The target was small ribosomal subunit protein bS6 from a Deltaproteobacteria bacterium. The site lay mainly on its strands, where Thr8, Ile10, Phe89 and Leu90 sat among polar side chains such as His44, Arg47 and Arg88, and it extended to a loop bearing Ala50 and Phe51.

Target sequence: MPREYETTFIVQPEISDEGAKAILARLDGVLDTAGATRLMCEDHGKRKLAFEIKKFHKGHYYTLMYLDKGKVVPELERSLRLDESILRFLTVQAAEDVADVEARKAAAAQAEVEQAKRAAERAAREAEEAEARREAEESGRGLTGDDDDFGGEERDEYSPRDDRARFGPPLDDDEEEGA

The starting design, a 69-residue minibinder: GEEELQALRESFMAYMRENASEETLEQLEAISEADIKKLLAQSVTVVTDENLPERGEIIAAVLIEKASQ

In silico complex, binder last:
């Protein structure tokens, strides 16, 4: 019965998405060549390092999960060690005996789909939040500025601000009369 | 044995108290002694006092990630 392994590795944060995909593809190739069974790769995103490595304070964390009889780990770790983009890595034996390989593969495939779904939902939420921030900034700018220029300064109450608000040094010429 | 694993956990935590960020240390302190020992025992490369500078960062990261599940 094969063992289950998890190899967690940290990619330096300036590697492009294409560079990261190339790293993952190479590791998959090492598994394939050795006859190991790839289960999935978790993408944990960029995270702060517990301490500085090679002057980096962040890294991109991945966990590759696979089944093997133990022969692939040295080859996988050699590939990681030779890659200057890899800051650190750790391999653990998550299970000694995997009795139902097909069930484990199915579970991993499902988990990888769920990971992709959560990533897409997160990206959509971030896009919505970015749009909301732009709208708030535009509103705030409008609110801030606009009694702004004559702004059609329509004071509700015929506010005496006409003389003071327009002529006060609200910063208007360099920064706009204010403003 | 168990005594060796306990001593290793203590060495790991001592190393991290001296070297890790406050945020990381707070997360590590919340993780049970048993979970830390389990990960240290599962490492394919034997963790030692000598290799803690190389391995401490990634061990901490894996512990924190597993605890967040």
């Amino acid at each position: 019965m094969p063992r289950e392994y998890e190899t967690t590795f940290i990619v330096q944060p300036e590697i492009s998405d294409e560079g990261a995909k190339a790293i993952l593809a190479r590791l998959d190739g090492v598994l394939d060549t050795a006859g190991a069974t790839r289960l999935m790769c978790e993408d944990h995103g960029k995270r702060k390092l517990a301490f500085e490595i090679k002057k980096f304070h962040k890294g991109h964390y991945y966990t590759l999960m696979y089944l093997d009889k133990g022969k692939v780990v040295p080859e996988l770790e050699r590939s990681l060690r030779l890659d200057e983009s890899i800051l650190r890595f750790l391999t653990v034996q998550a299970a000694e005996d995997v009795a139902d390989v097909e069930a484990r593969k199915a579970a991993a495939a499902q988990a990888e789909v769920e990971q992709a779904k959560r990533a897409a939902e997160r990206a959509a939420r971030e896009a919505e939040e970015a749009e909301a921030r732009r709208e708030a900034e535009e509103s705030g700018r409008g609110l801030t500025g606009d009694d702004d220029d004559f702004g059609g300064e329509e004071r509700d109450e015929y506010s005496p601000r006409d003389d003071r608000a327009r002529f006060g040094p609200p910063l208007d010429d360099d920064e706009e009369e204010g403003a | 044995g168990e005594e060796e694993l306990q001593a290793l956990r203590e060495s790991f935590m001592a190393y991290m108290r001296e070297n890790a960020s406050e945020e990381t240390l707070e997360q590590l302190e919340a993780i049970s002694e048993a979970d830390i020992k389990k990960l240290l025992a599962q490492s394919v490369t034997v963790v030692t006092d000598e290799n803690l500078p190389e391995r401490g960062e990634i061990i901490a990261a894996v512990l924190i990630e597993k605890a967040s599940q």

All structures and effects described here came from computation, and none was measured in an experiment.

In trial 1, E65L came out ahead of the starting design in the prediction. The binder's Glu65, in its fourth helix, had formed a hydrogen bond with the target's His44 and a salt bridge with Arg47, but also lay near the like charge of Glu42. Leucine packed against His44 and Arg47 instead. Relief of that repulsion, together with nonpolar packing, probably outweighed the lost polar bonds and a few contacts lost earlier in the helix. Leu65 was carried forward.

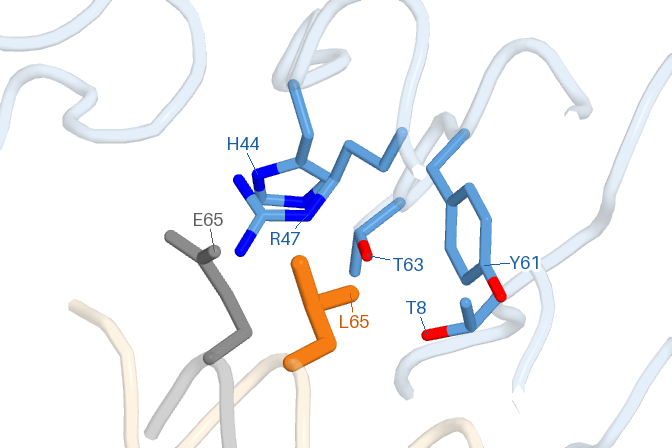
E65L beside the target's His44 and Arg47, with the old side chain in gray, the new one in orange and target residues in blue. Throughout, dashed lines are the polar contacts of just the one model drawn; the description keeps to bonds found in a majority of the models.

Trial 2, V44T, finished about level with the best design so far. The binder's Val44 sat in a loop, making a backbone-to-backbone hydrogen bond with the target's Thr91 and packing against Tyr5, Thr91 and Val92. Threonine, which has a similar branched shape, preserved all this and added a hydrogen bond to the Thr91 backbone, to no evident advantage. Valine stayed.

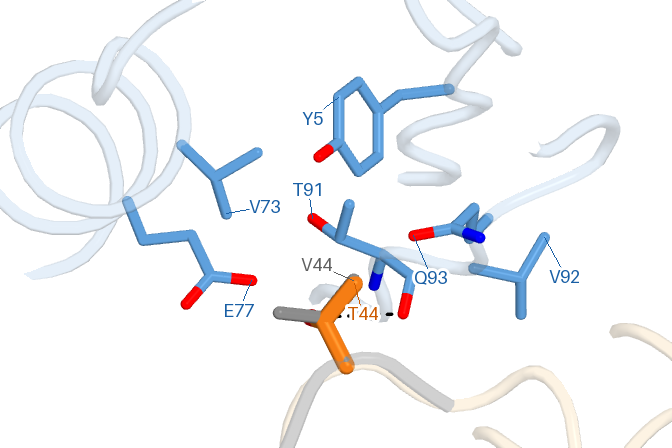
V44T with the target's Tyr5, Thr91, Val92 and Gln93.

With V62N, trial 3 came out behind in the prediction. Val62, on the binder's fourth helix, had rested on the target's Thr8 and Leu90. Asparagine exchanged that packing for a hydrogen bond to Thr8, and although hydrogen bonds also appeared elsewhere, they did not compensate. An amide is costly to withdraw from water, which suggested that this spot preferred a nonpolar side chain.

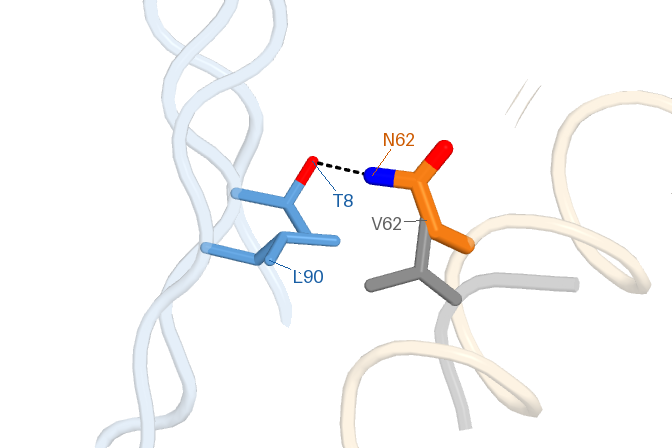
V62N next to the target's Thr8 and Leu90.

L65P, in trial 4, fell far behind. Proline kept none of leucine's packing on the target's His44 and Arg47, and the neighbouring binder residue Lys66 lost its salt bridge to the target's Glu6. Lacking a backbone NH, proline probably disturbed the end of the helix as well as removing the side chain's reach.

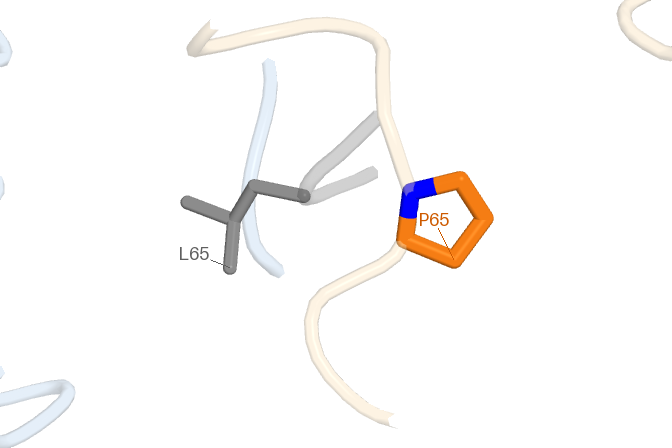
L65P, with the old binder laid onto the new pose and no target residue near enough to draw.

Trial 5 tested I59D, which also came out far behind in the prediction. Ile59, in the binder's fourth helix, had packed against the target's Leu90. With aspartate there, the binder could not be placed with confidence, so its new contacts could not be read. A likely cause was putting a charge where a hydrophobic side chain had fitted against leucine.

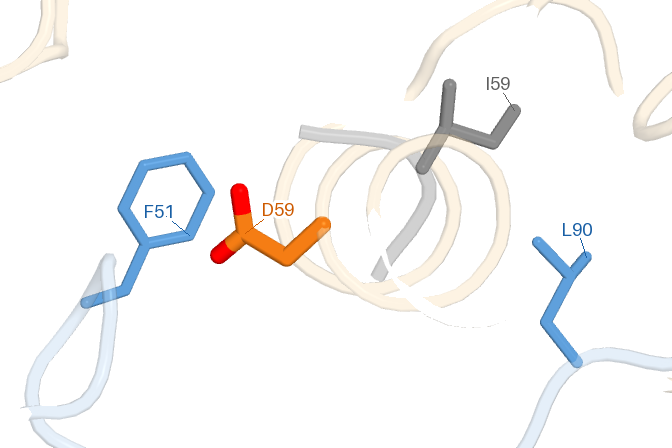
I59D near the target's Phe51 and Leu90, with the variant laid onto the earlier design's pose.

In trial 6, V44A came out behind the best design so far. Alanine retained the backbone hydrogen bond and packing with the target's Thr91 but no longer reached Tyr5 or Val92. Taken with the threonine result, this implied that the backbone bond was not the whole story, and that a branched side chain of valine's size contributed too.

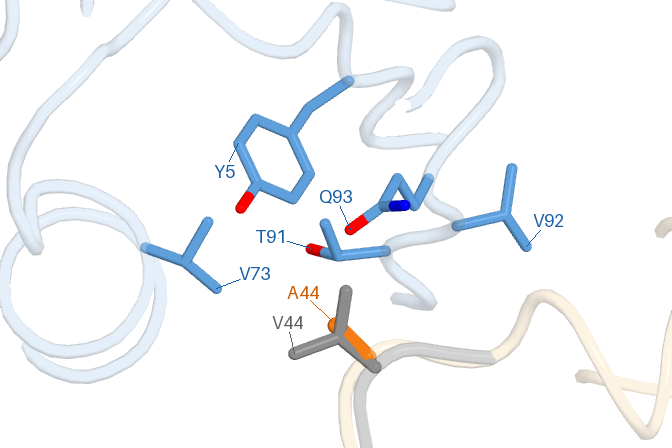
V44A among the target's Tyr5, Thr91 and Val92.

A20K left the prediction essentially unchanged in trial 7. The binder's Ala20, in the loop after the first helix, packed on the target's Phe51, and lysine did the same. Its extra length and charge found no new partner, and the substitution was not kept.

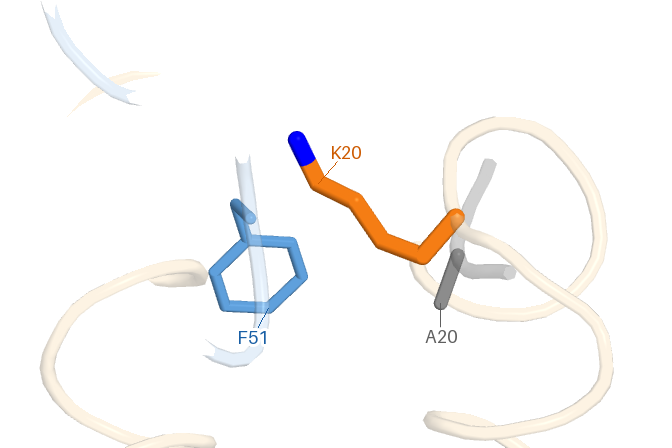
A20K beside the target's Phe51.

Trial 8, G56Y, was likewise a draw. Gly56, in the binder's fourth helix, only grazed the target's Phe51, and tyrosine made no lasting contact with the target. The binder's Glu54 gained packing on the target's Arg88, but the new ring itself seemed to add nothing, so glycine remained.

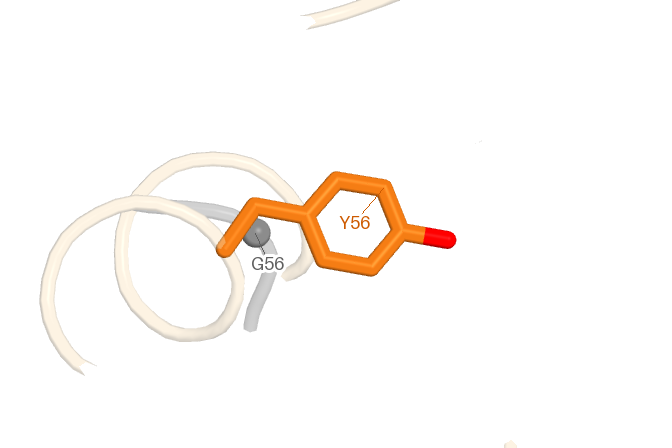
G56Y, with no target residue close enough to be shown.

In trial 9, S68G came out neither ahead nor behind. Ser68, near the binder's C terminus, had formed a hydrogen bond with the target's Arg47, which glycine gave up. Such a bond at the end of a helix, probably competing with water, appeared to be worth little. Serine was retained.

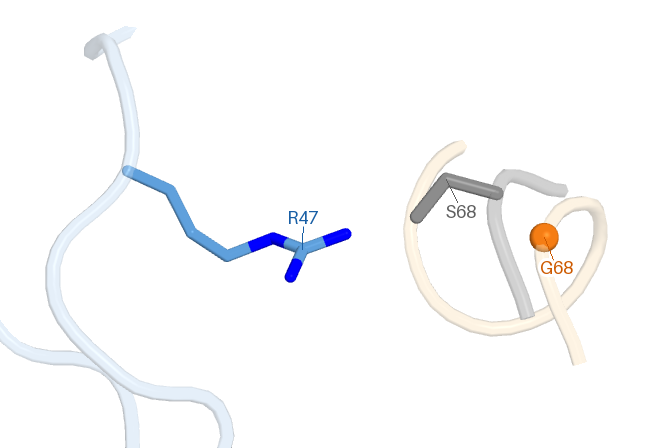
S68G next to the target's Arg47.

I58F put trial 10 far behind in the prediction. From the binder's fourth helix, Ile58 had packed against the target's Ile10, Arg88, Phe89 and Leu90. Phenylalanine kept only Arg88 and Phe89, and the adjacent Ile59 also lost its contact with Leu90. The larger, flat ring presumably could not settle where isoleucine had and displaced the helix locally, so being hydrophobic was not enough.

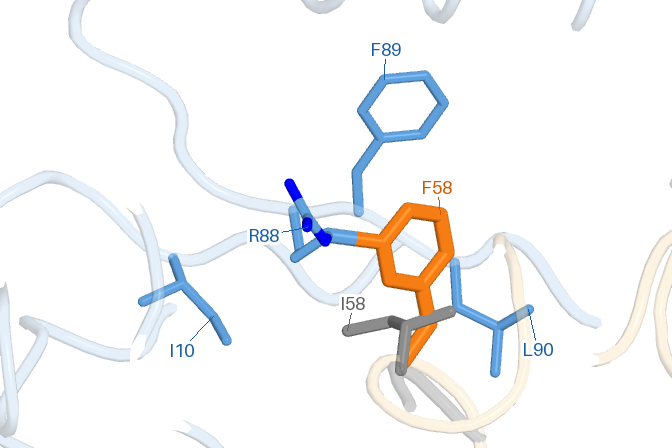
I58F with the target's Ile10, Arg88, Phe89 and Leu90.

Trial 11 introduced T24L and ended about even with the best design so far. Thr24, in the binder's second helix, made only glancing contact with the target's Ala50 in that design. Leucine packed against Ala50, but covering so small a side chain apparently offered little, and it was not adopted.

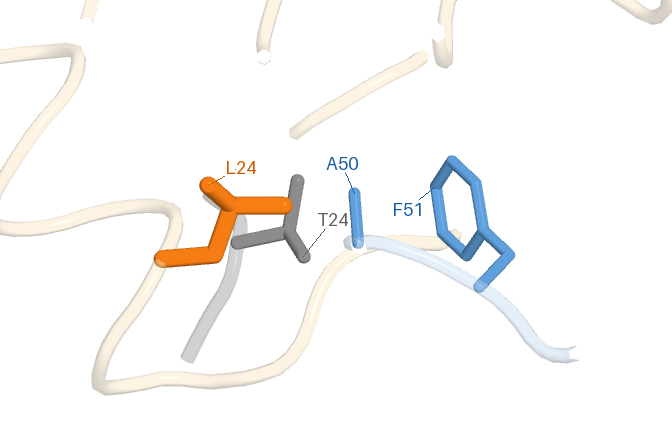
T24L near the target's Ala50 and Phe51.

I64W, in trial 12, made no clear difference to the prediction. Ile64, in the binder's fourth helix, had no consistent target contact, and tryptophan merely brushed the target's Arg47. Elsewhere, the binder's Thr45 gained a hydrogen bond to the target's Glu77, among other additions, while binder residues Gln42 and Val62 lost packing on Val92 and Leu90 respectively. These shifts may have cancelled, and isoleucine stayed.

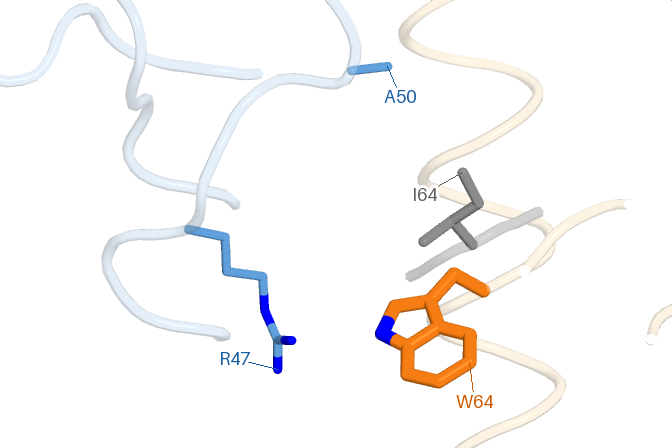
I64W with the target's Arg47 and Ala50.

Trial 13, I59M, came out behind in the prediction. Methionine packed on the target's Leu90 just as isoleucine had, so the contacts did not explain the loss. Given the larger setback with aspartate, the position plausibly needed both a nonpolar side chain and isoleucine's compact, branched shape.

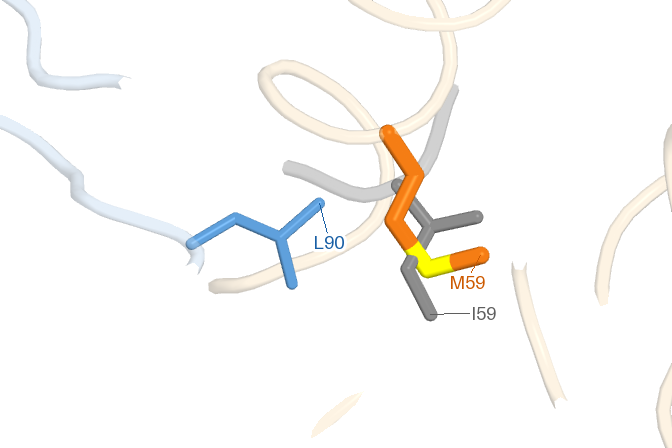
I59M against the target's Leu90.

With T24S, trial 14 finished level. Serine packed on the target's Ala50, which threonine had only skimmed. Since both a smaller polar residue and a larger nonpolar one had left the outcome unmoved, binder position 24 looked permissive. Threonine was left in place.

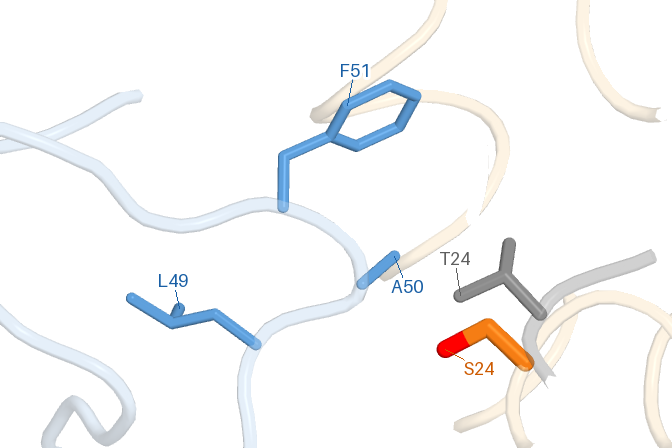
T24S beside the target's Leu49, Ala50 and Phe51.

In trial 15, A61D came out ahead of the best design so far in the prediction. Ala61, in the binder's fourth helix, had simply packed on the target's Tyr61. Aspartate kept that contact, reached Ile10, formed hydrogen bonds with Tyr61 and the backbone of Ala50, and made a salt bridge with Arg88. In addition, the binder's Leu39 now packed on the target's Leu90, and its Glu57 on Arg88. The carboxylate probably paid its way because hydrogen-bond donors and an opposite charge surrounded it. Asp61 was carried forward alongside Leu65.

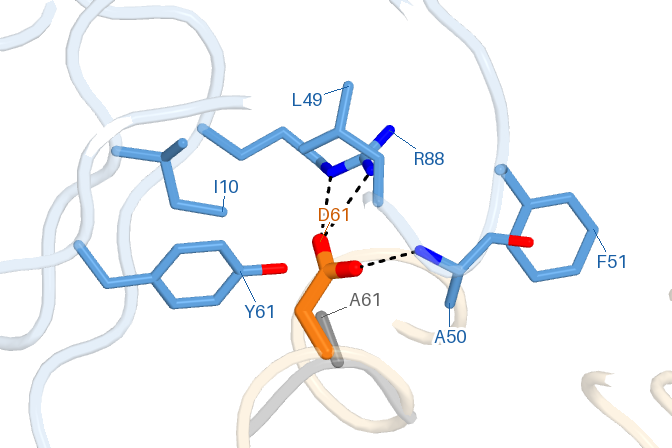
A61D among the target's Ile10, Ala50, Tyr61 and Arg88.

Trial 16, L65E, restored the original glutamate in the presence of Asp61 and came out behind. In place of leucine's packing on the target's His44 and Arg47, glutamate recovered its hydrogen bond and salt bridge with them and packed on His44 and Tyr61. However, the binder lost the Leu39 contact with Leu90 and the Ser68 bond to Arg47. No close approach to the target's Glu42 appeared this time, so that repulsion was unlikely to be the full explanation. Leucine's nonpolar packing seemed the better fit in both settings, and it stayed.

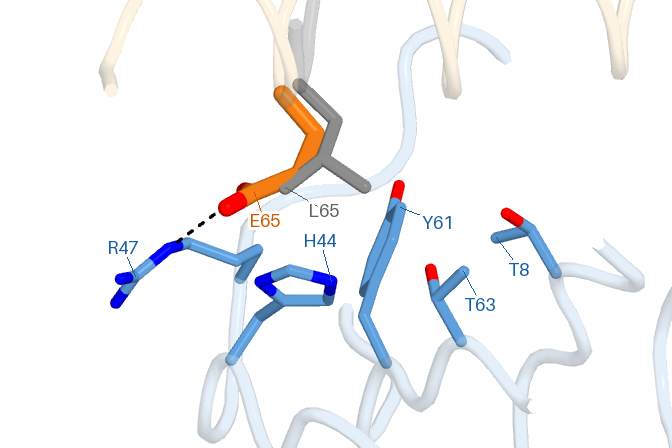
L65E with the target's His44, Arg47 and Tyr61.

The best design overall was the one from trial 15, carrying E65L + A61D. It came out far ahead of the start in the prediction, with a confidently modelled interface.

Its sequence: GEEELQALRESFMAYMRENASEETLEQLEAISEADIKKLLAQSVTVVTDENLPERGEIIADVLILKASQ

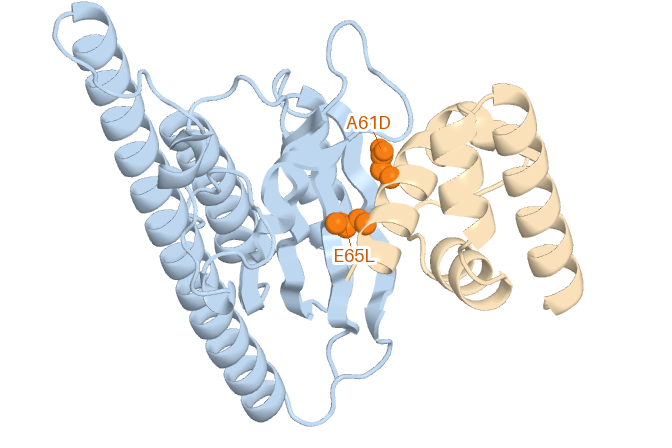
The whole final complex, with the target in pale blue, the binder in pale orange and the side chains that differ from the start as orange spheres.

For this target, the predictions favored an interface built on the binder's fourth helix, with branched aliphatic side chains at Ile58, Ile59 and Val62 covering the target's patch around Thr8, Ile10 and Leu90. Beside that core, they favored aspartate at binder position 61, within reach of the target's Arg88, Tyr61 and Ala50 backbone, and leucine at 65 against His44 and Arg47. Binder position 44 suited valine or threonine, pairing through its backbone with the target's Thr91 while packing on Tyr5 and Val92. Positions 20, 24, 56, 64 and 68 tolerated the substitutions tried but gained nothing from them. The predictions weighed most heavily against an aromatic ring at 58, aspartate at 59 and proline at 65, and also against methionine at 59, asparagine at 62, alanine at 44 and glutamate at 65.